Our starting design is a 66-residue minibinder with three helices. It lays its second helix across the target, an asymmetrical bis(5'-nucleosyl)-tetraphosphatase from Mycoplasmatota, with the other two helices touching down alongside.

Target: MKYEKSCGAIVLKNIESKLYVLLVQQTAGHWTFPKGHVEKNETEIETALREVKEETNVDIEILEGFREKNVYSPFFNISKEVIFFLGKPINFDLKNRPGEIDVVEWVLVNDALINKITHDANRKILQKAVDFYINNYWKYDK

Starting binder: MIEEAEKRFKKFIKLLKKSDSLNDFDNVVEVMLFILEKTKSEEIKELVEKYLKIVEELYMKLKAKQ

The two are predicted to dock like this:
């Protein structure tokens, strides 16, 4: 069994008691969180920070206590993990990565949960991230 | 439409043949597996499976070079 790993982040910002999530539209056409392959000698968090910066131009602070994953098999004998951390933005200057990311956008969480995110597994992880954020950070980040 | 889907998959193959990025492969596979999961058309399922084998061959060639 061969293993592949990607890391990224669910990036939330609170504006006037409304939550927004940072989403990207990949050139292949689907909407997801920013993420990518772990490179040689990177930690999971280093990968998440780098990929969010490369794909969206956003620097983030990782919020403690949240780490969720999706696991799937892209090909026979390959198991793929995608690890997501929770982050908050340090800057707001969005810029897509040409050739890989067509659109970068702040999306209202309710819209992301209902229809914008392509894969059900990512909607489920977003719901977990929102619940975690509200329970652990929302009171302190207003 | 089967014709529109195959046109899209041919574009994916063209992209992947020029790519050195594992992220590009991940993105294409994610879309194709989504289509495979959601479609009720046996014709679309067969088309996706055909093109996923081509994607796998390209992926293995890239991995062998890295």
């Amino acid at each position: 069994m061969k293993y592949e790993k990607s890391c990224g982040a669910i990036v939330l910002k609170n504006i006037e008691s409304k939550l927004y999530v940072l989403l990207v539209q990949q050139t292949a056409g689907h909407w997801t969180f920013p993420k990518g392959h772990v490179e040689k000698n990177e930690t999971e968090i280093e990968t998440a920070l780098r990929e969010v910066k490369e794909e969206t131009n956003v620097d983030i602070e990782i919020l403690e206590g949240f780490r969720e994953k999706n696991v799937y098999s892209p090909f026979f004998n390959i198991s793929k993990e995608v690890i997501f951390f929770l982050g908050k933005p340090i800057n707001f200057d969005l810029k897509n990565r040409p050739g890989e990311i067509d659109v970068v956008e702040w999306v209202l969480v309710n819209d992301a949960l209902i229809n914008k995110i392509t894969h059900d597994a990512n909607r489920k992880i977003l719901q977990k991230a929102v619940d975690f954020y509200i329970n652990n950070y929302w009171k302190y980040d207003k | 439409m089967i014709e529109e889907a195959e046109k899209r998959f041919k574009k994916f193959i063209k992209l992947l043949k020029k790519s050195d990025s594992l992220n590009d492969f991940d993105n294409v596979v994610e879309v194709m597996l989504f289509i495979l999961e959601k479609t009720k058309s046996e014709e679309i399922k067969e088309l996706v499976e055909k093109y996923l084998k081509i994607v796998e061959e390209l992926y293995m060639k890239l991995k062998a070079k890295q």

On the binder's second helix, Asp26, Glu30 and Lys38 form salt bridges with target Lys80, Lys35 and Asp120, respectively. The first helix meets target Ala28, and the third rests against the target loop carrying Phe75. All structures and binding effects here are computed rather than measured, so they may be mistaken. Each variant adds binder mutations to the best design so far, the parent.

Problem: Is Glu30→Lys/Lys38→Leu a favourable change for binding?

Solution: No, it is predicted to be very unfavourable, with no reliable binding pose. Lys30 puts a positive charge where glutamate paired with target Lys35, and Leu38 cannot form a salt bridge with target Asp120. Either change could be responsible.

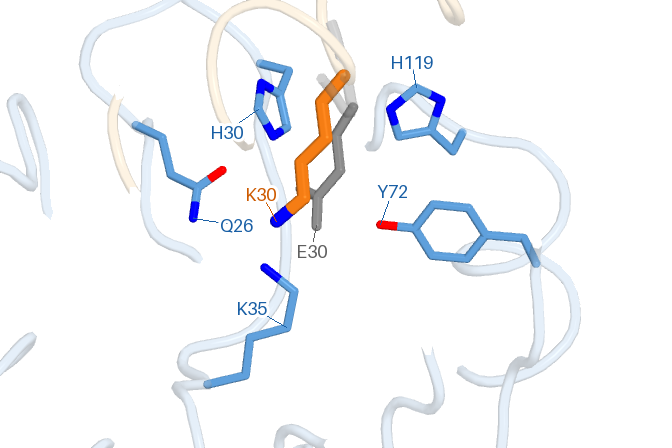
Glu30→Lys near target Lys35 and His30, with the old side chain gray, the new one orange and target residues blue. Dashes in these pictures mark polar contacts in a single prediction; some don't hold up in repeat predictions, and the text doesn't count them.

Problem: How does Leu33→Val/Phe34→Leu/Glu56→Ile affect recognition of the target?

Solution: Predicted recognition suffers badly, and the binder's placement becomes uncertain. In the parent, Leu33 rests on target Tyr72, Phe34 on target Thr118 and His119, and third-helix Glu56 on target Phe75. Smaller side chains at 33 and 34 may leave gaps.

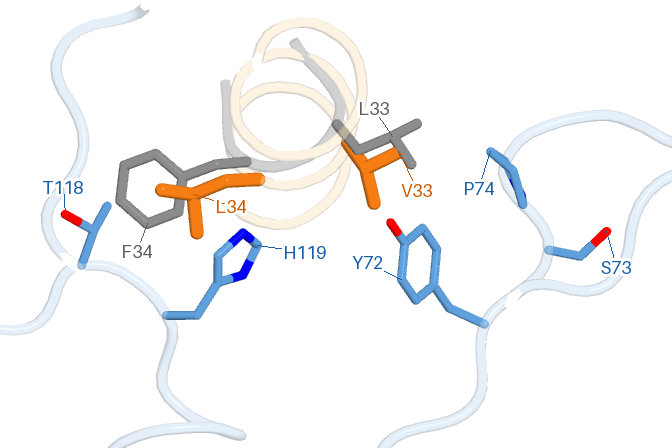
Leu33→Val/Phe34→Leu beside target Tyr72, Thr118 and His119.

Problem: Is Arg8→Met/Phe12→Leu/Leu22→Tyr/Leu52→Ile expected to increase affinity?

Solution: No, a decrease is expected. Leu12 and Tyr22 preserve contact with target Ala28 and His37, respectively, and Ile52 packs against target Phe75. However, the first helix loses Arg8's hydrogen bond to the target Ala28 backbone, a plausible cause.

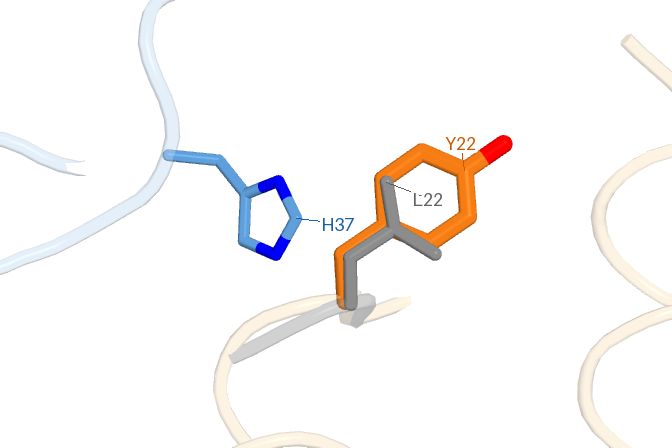
Leu22→Tyr beside target His37.

Problem: Would Ser19→Thr/Asn27→Gln/Leu52→Met favour binding?

Solution: Yes, the prediction is favourable, and this becomes the parent. Second-helix Asn27 hydrogen-bonded to target Gln26, whereas glutamine, one carbon longer, reaches the backbone of target Thr27, Ala28 and Glu100. Third-helix Met52 settles against target Phe75, which leucine only grazed, while loop residue 19 still makes no lasting contact. Both longer side chains may contribute.

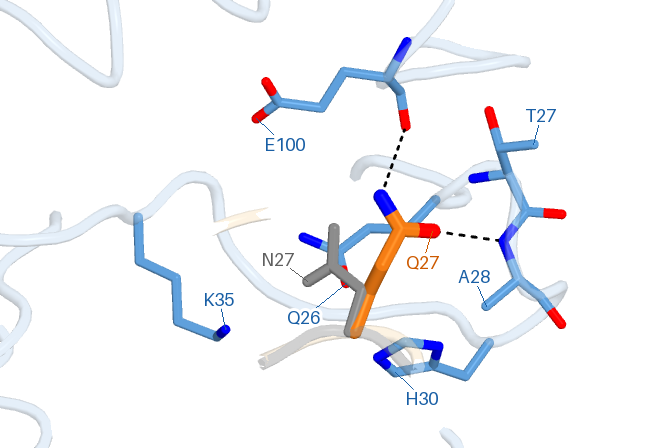
Asn27→Gln among target Gln26, Thr27, Ala28 and Glu100.

Problem: What does Arg8→Lys/Ser21→Asp/Glu30→Asp do to recognition?

Solution: Modelled recognition suffers greatly. Asp30 keeps the salt bridge to target Lys35 but trades hydrogen bonds with target His30 and His119 for one with target Tyr72. Lys8 and Gln27 lose their bonds to target Ala28, and loop residue Asp21 brings negative charge near target Glu100, probably repelling it.

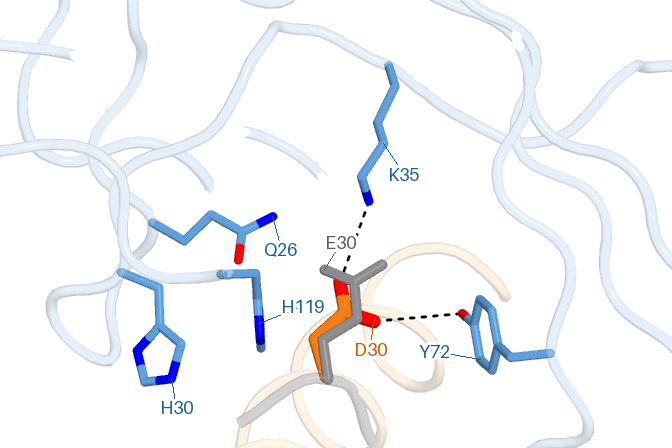
Glu30→Asp among target His30, Lys35 and Tyr72.

Problem: Should we expect higher affinity from Val55→Met/Glu56→Leu?

Solution: No, lower affinity is expected. Both third-helix positions still touch target Phe75, and Leu56 adds target Phe76, so the contacts do not explain the decline.

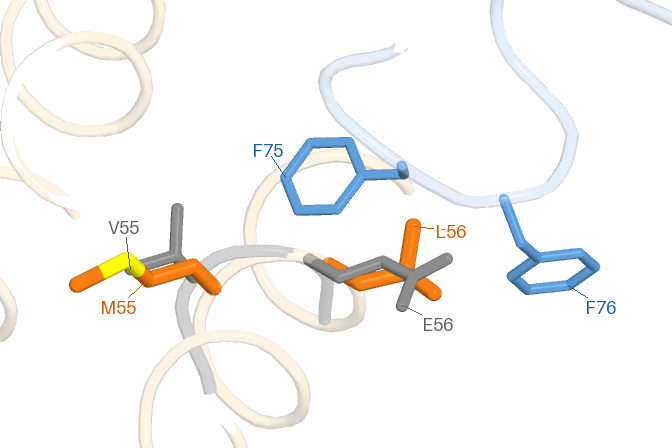
Val55→Met/Glu56→Leu beside target Phe75 and Phe76.

Problem: Is Phe12→Asp/Phe34→Gln/Glu56→Leu favourable for binding?

Solution: No, it is computed to be strongly unfavourable, and no convincing complex emerges. Polar groups replace the rings that covered target Ala28, Thr118 and His119, probably sacrificing packing. Leu56 also removes a charge beside target Phe75.

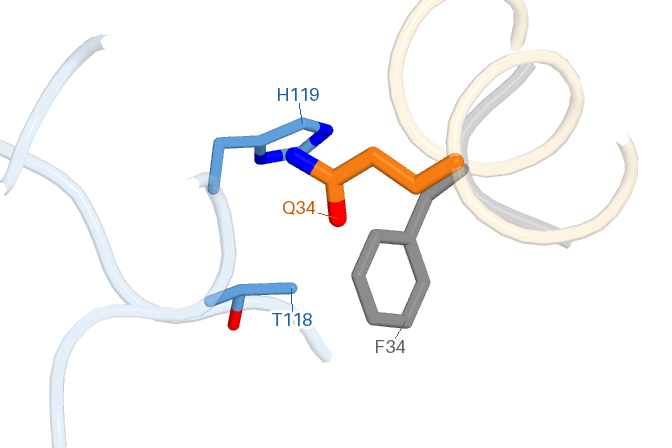
Phe34→Gln overlaid on the parent's pose, near target Thr118 and His119.

Problem: How does recognition respond to Asp26→Asn/Gln27→Ile?

Solution: It is predicted to suffer severely, leaving the pose unresolved. Asn26 lacks the charge that paired with target Lys80, and isoleucine's side chain cannot reproduce Gln27's hydrogen bonds to the target backbone. Either loss could matter.

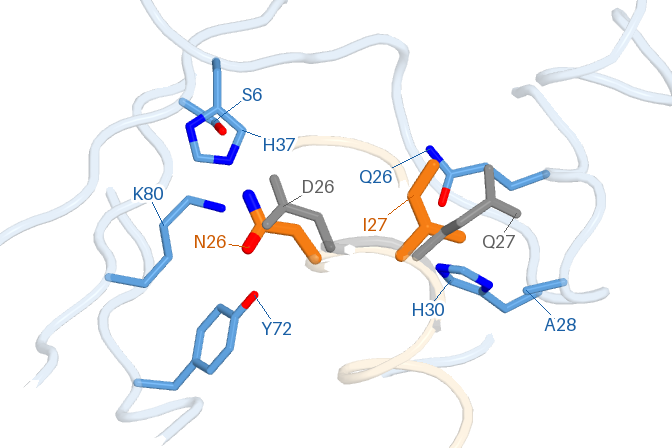
Asp26→Asn/Gln27→Ile overlaid on the parent's pose, near target Ala28, His37 and Lys80.

Problem: Is Leu22→Ile/Asp26→Ala/Lys38→Glu likely to raise affinity?

Solution: No, a large decrease is expected, with no dependable pose. Leu22 and Asp26 both leaned on target His37, and alanine cannot supply Asp26's polar bonds to target Ser6, His37 and Lys80. Glu38 may also repel target Asp120, lysine's former partner.

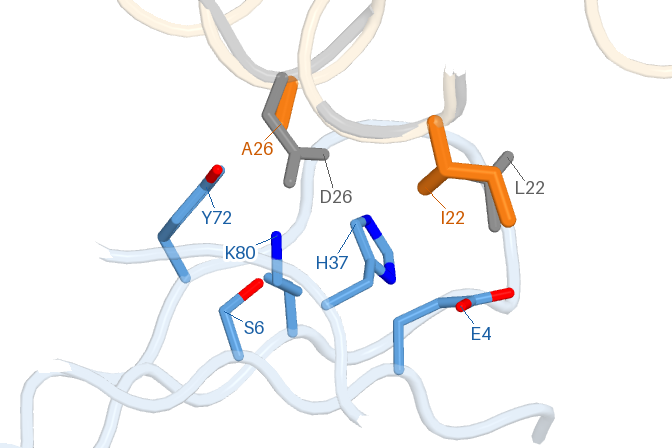
Leu22→Ile/Asp26→Ala overlaid on the parent's pose, near target Ser6, His37 and Lys80.

Problem: Does Leu22→His/Asp26→Trp favour binding?

Solution: It is predicted to be roughly neutral, so the parent stays. His22 maintains contact with target His37. Trp26 gives up aspartate's polar bonds but spreads across target Glu4, Tyr72, Pro74 and Lys80, while binder Asn23 gains a hydrogen bond to target Glu100. These gains may offset the losses.

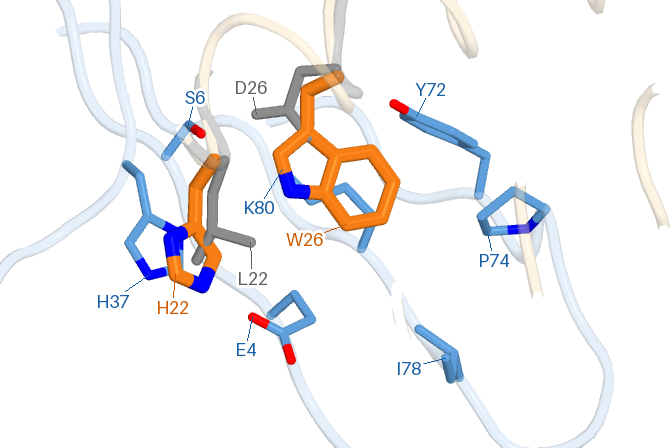
Leu22→His/Asp26→Trp among target His37, Tyr72, Pro74 and Lys80.

Problem: What is the effect of Arg8→Ile/Glu30→Asp/Glu56→Val on recognition?

Solution: Computed recognition falls sharply, and the binder cannot be placed reliably. Isoleucine cannot make Arg8's bond to target Ala28, aspartate may fall short of target His30, and valine alters the surface facing target Phe75.

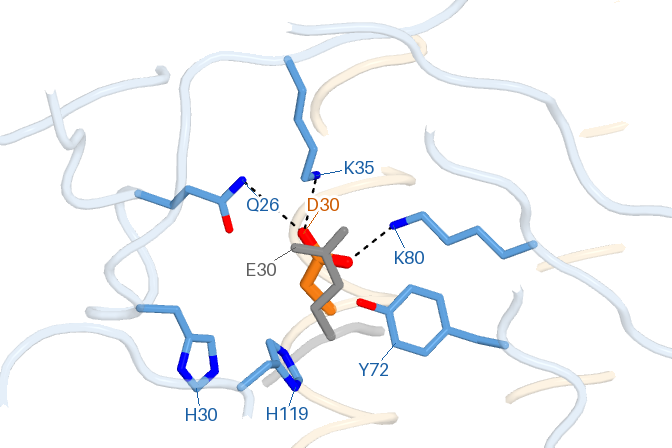
Glu30→Asp near target His30, Lys35 and His119.

Problem: Is Glu30→Met/Leu33→Met expected to strengthen binding?

Solution: No, much weaker binding is expected. Met33 retains contact with target Tyr72. Met30 packs against target Tyr72 and His119 but forfeits glutamate's salt bridge and hydrogen bonds, and binder Lys38 loses its bridge to target Asp120. Packing seems a poor substitute here.

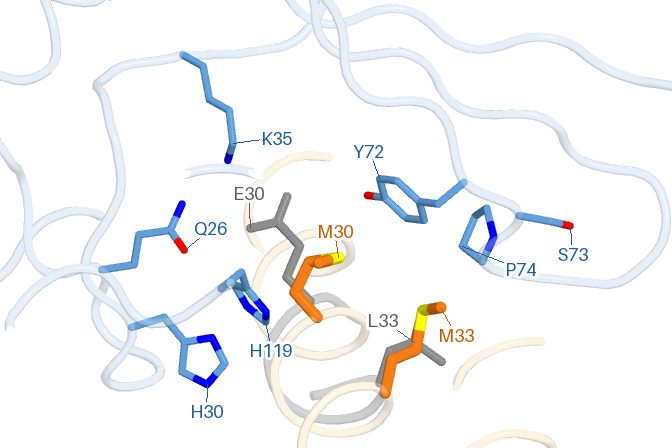
Glu30→Met/Leu33→Met among target Lys35, Tyr72 and His119.

Problem: Would Asp26→Trp/Phe34→Gln/Glu56→Trp/Tyr59→Val be a favourable change?

Solution: No, the prediction is highly unfavourable, without a trustworthy pose. Trp26 was tolerated earlier, which casts suspicion on the other mutations. They remove Phe34's ring from target His119 and Tyr59's from target Phe75 and Ile78, while adding bulk at binder position 56.

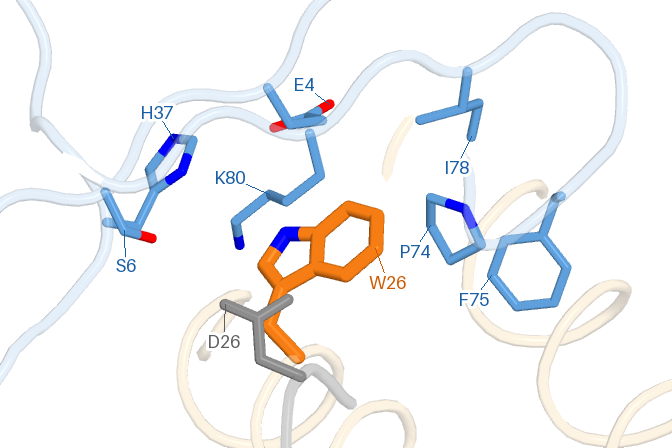
Asp26→Trp near target His37, Pro74 and Lys80.

Problem: How does Leu15→Met/Val29→Ile affect recognition?

Solution: Predicted recognition improves, making this the parent. Second-helix Ile29 touches target Pro74 and Phe75 just as valine did, and its extra carbon may fill that hydrophobic patch better. First-helix residue 15 has no persistent target contact before or after, though it could help indirectly.

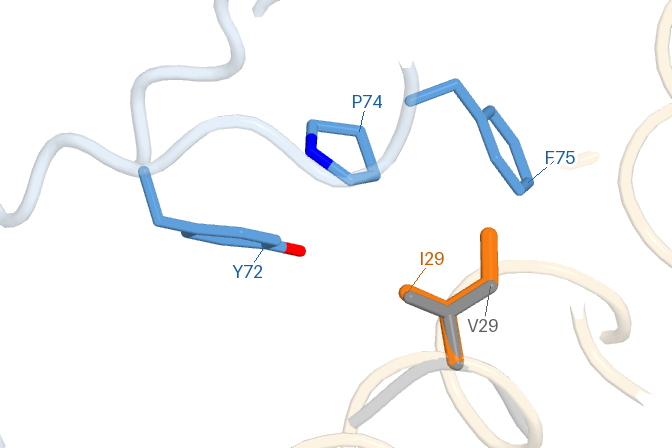
Val29→Ile beside target Pro74 and Phe75.

Problem: Should Arg8→Ile/Glu30→Asp increase affinity?

Solution: No, a steep decrease is expected. Asp30 only brushes glutamate's former partners, target His30, Lys35 and His119. Ile8 loses the hydrogen bond to target Ala28, and binder Phe12 and Gln27 stop packing there, suggesting that both patches loosen.

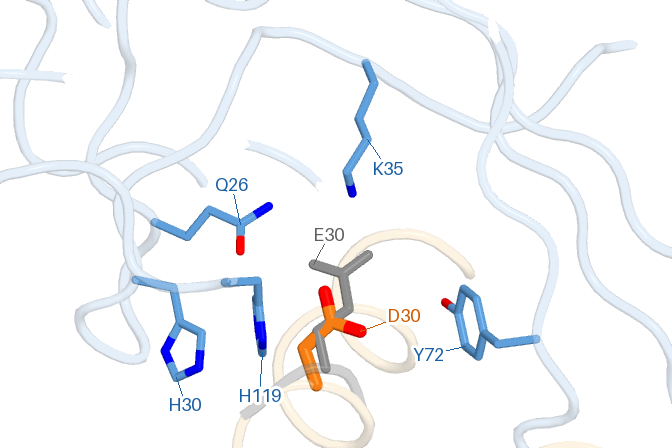
Glu30→Asp beside target His30, Lys35 and His119.

Problem: Is Ala5→Leu/Asp24→Leu/Phe34→Tyr/Tyr59→Phe favourable for binding?

Solution: Yes, it is modelled as favourable and becomes the parent. Second-helix Leu24 packs against target Glu100 where aspartate posed a like charge, and binder Ser21 gains a hydrogen bond to that glutamate. Tyr34 and Phe59 preserve their aromatic packing, though Phe59 now touches target Glu4 without a hydrogen bond. First-helix residue 5 stays off the interface. Relieved repulsion is a plausible explanation, but no mutation is tested alone.

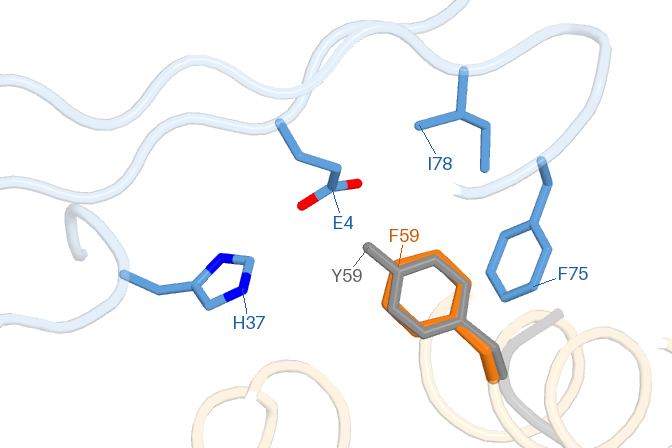
Tyr59→Phe among target Glu4, Phe75 and Ile78.

Problem: What happens to recognition with Leu24→Lys/Glu56→Tyr?

Solution: It is predicted to suffer. Lys24 still lies against target Glu100 but forms no salt bridge. Tyr56 keeps contact with target Phe75 and adds a hydrogen bond to target Asn77, yet binder Glu30 loses its hold on target His30, which may outweigh that gain.

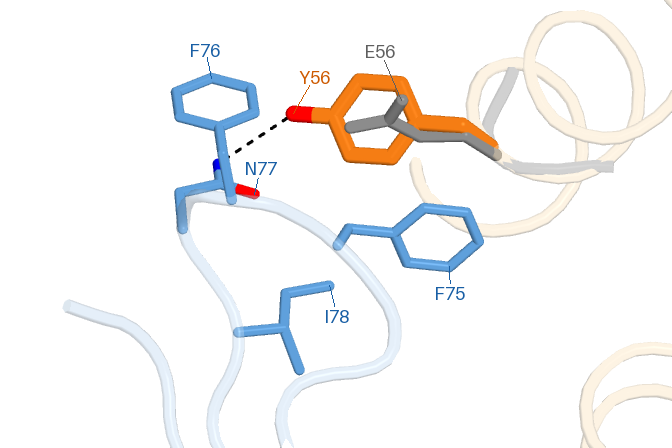
Glu56→Tyr beside target Phe75 and Asn77.

The best design overall carries Ser19→Thr/Asn27→Gln/Leu52→Met, Leu15→Met/Val29→Ile and Ala5→Leu/Asp24→Leu/Phe34→Tyr/Tyr59→Phe. It is predicted to bind far better than the start, with a confidently modelled interface.

Final binder: MIEELEKRFKKFIKMLKKTDSLNLFDQVIEVMLYILEKTKSEEIKELVEKYMKIVEELFMKLKAKQ

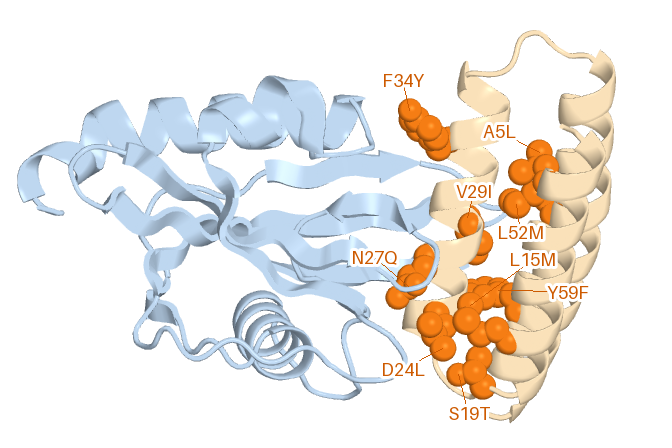
The final complex, with the target pale blue, the binder pale orange and side chains that differ from the start as orange spheres.

So what does this target want? Since the mutations come in groups, individual preferences are inferences. The predictions favour a polar centre on the binder's second helix, with enough reach to make its bonds: Glu30 for target His30 and Lys35, and Gln27 for the target backbone at Thr27, Ala28 and Glu100. Binder Asp26 and Lys38 supply flanking salt bridges, although tryptophan at 26 is tolerated alongside His22.

Around that centre, the predictions favour hydrophobic packing: Ile29, Met52 and Phe59 around target Phe75, an aromatic ring at 34 against target Thr118 and His119, and uncharged Leu24 beside target Glu100. They argue against acidic side chains near that glutamate, and against giving up the rings at binder positions 34 and 59. Every variant that replaces binder Arg8 or Glu56 is predicted to bind worse, and every one that shortens Glu30, removes its charge or reverses it, far worse.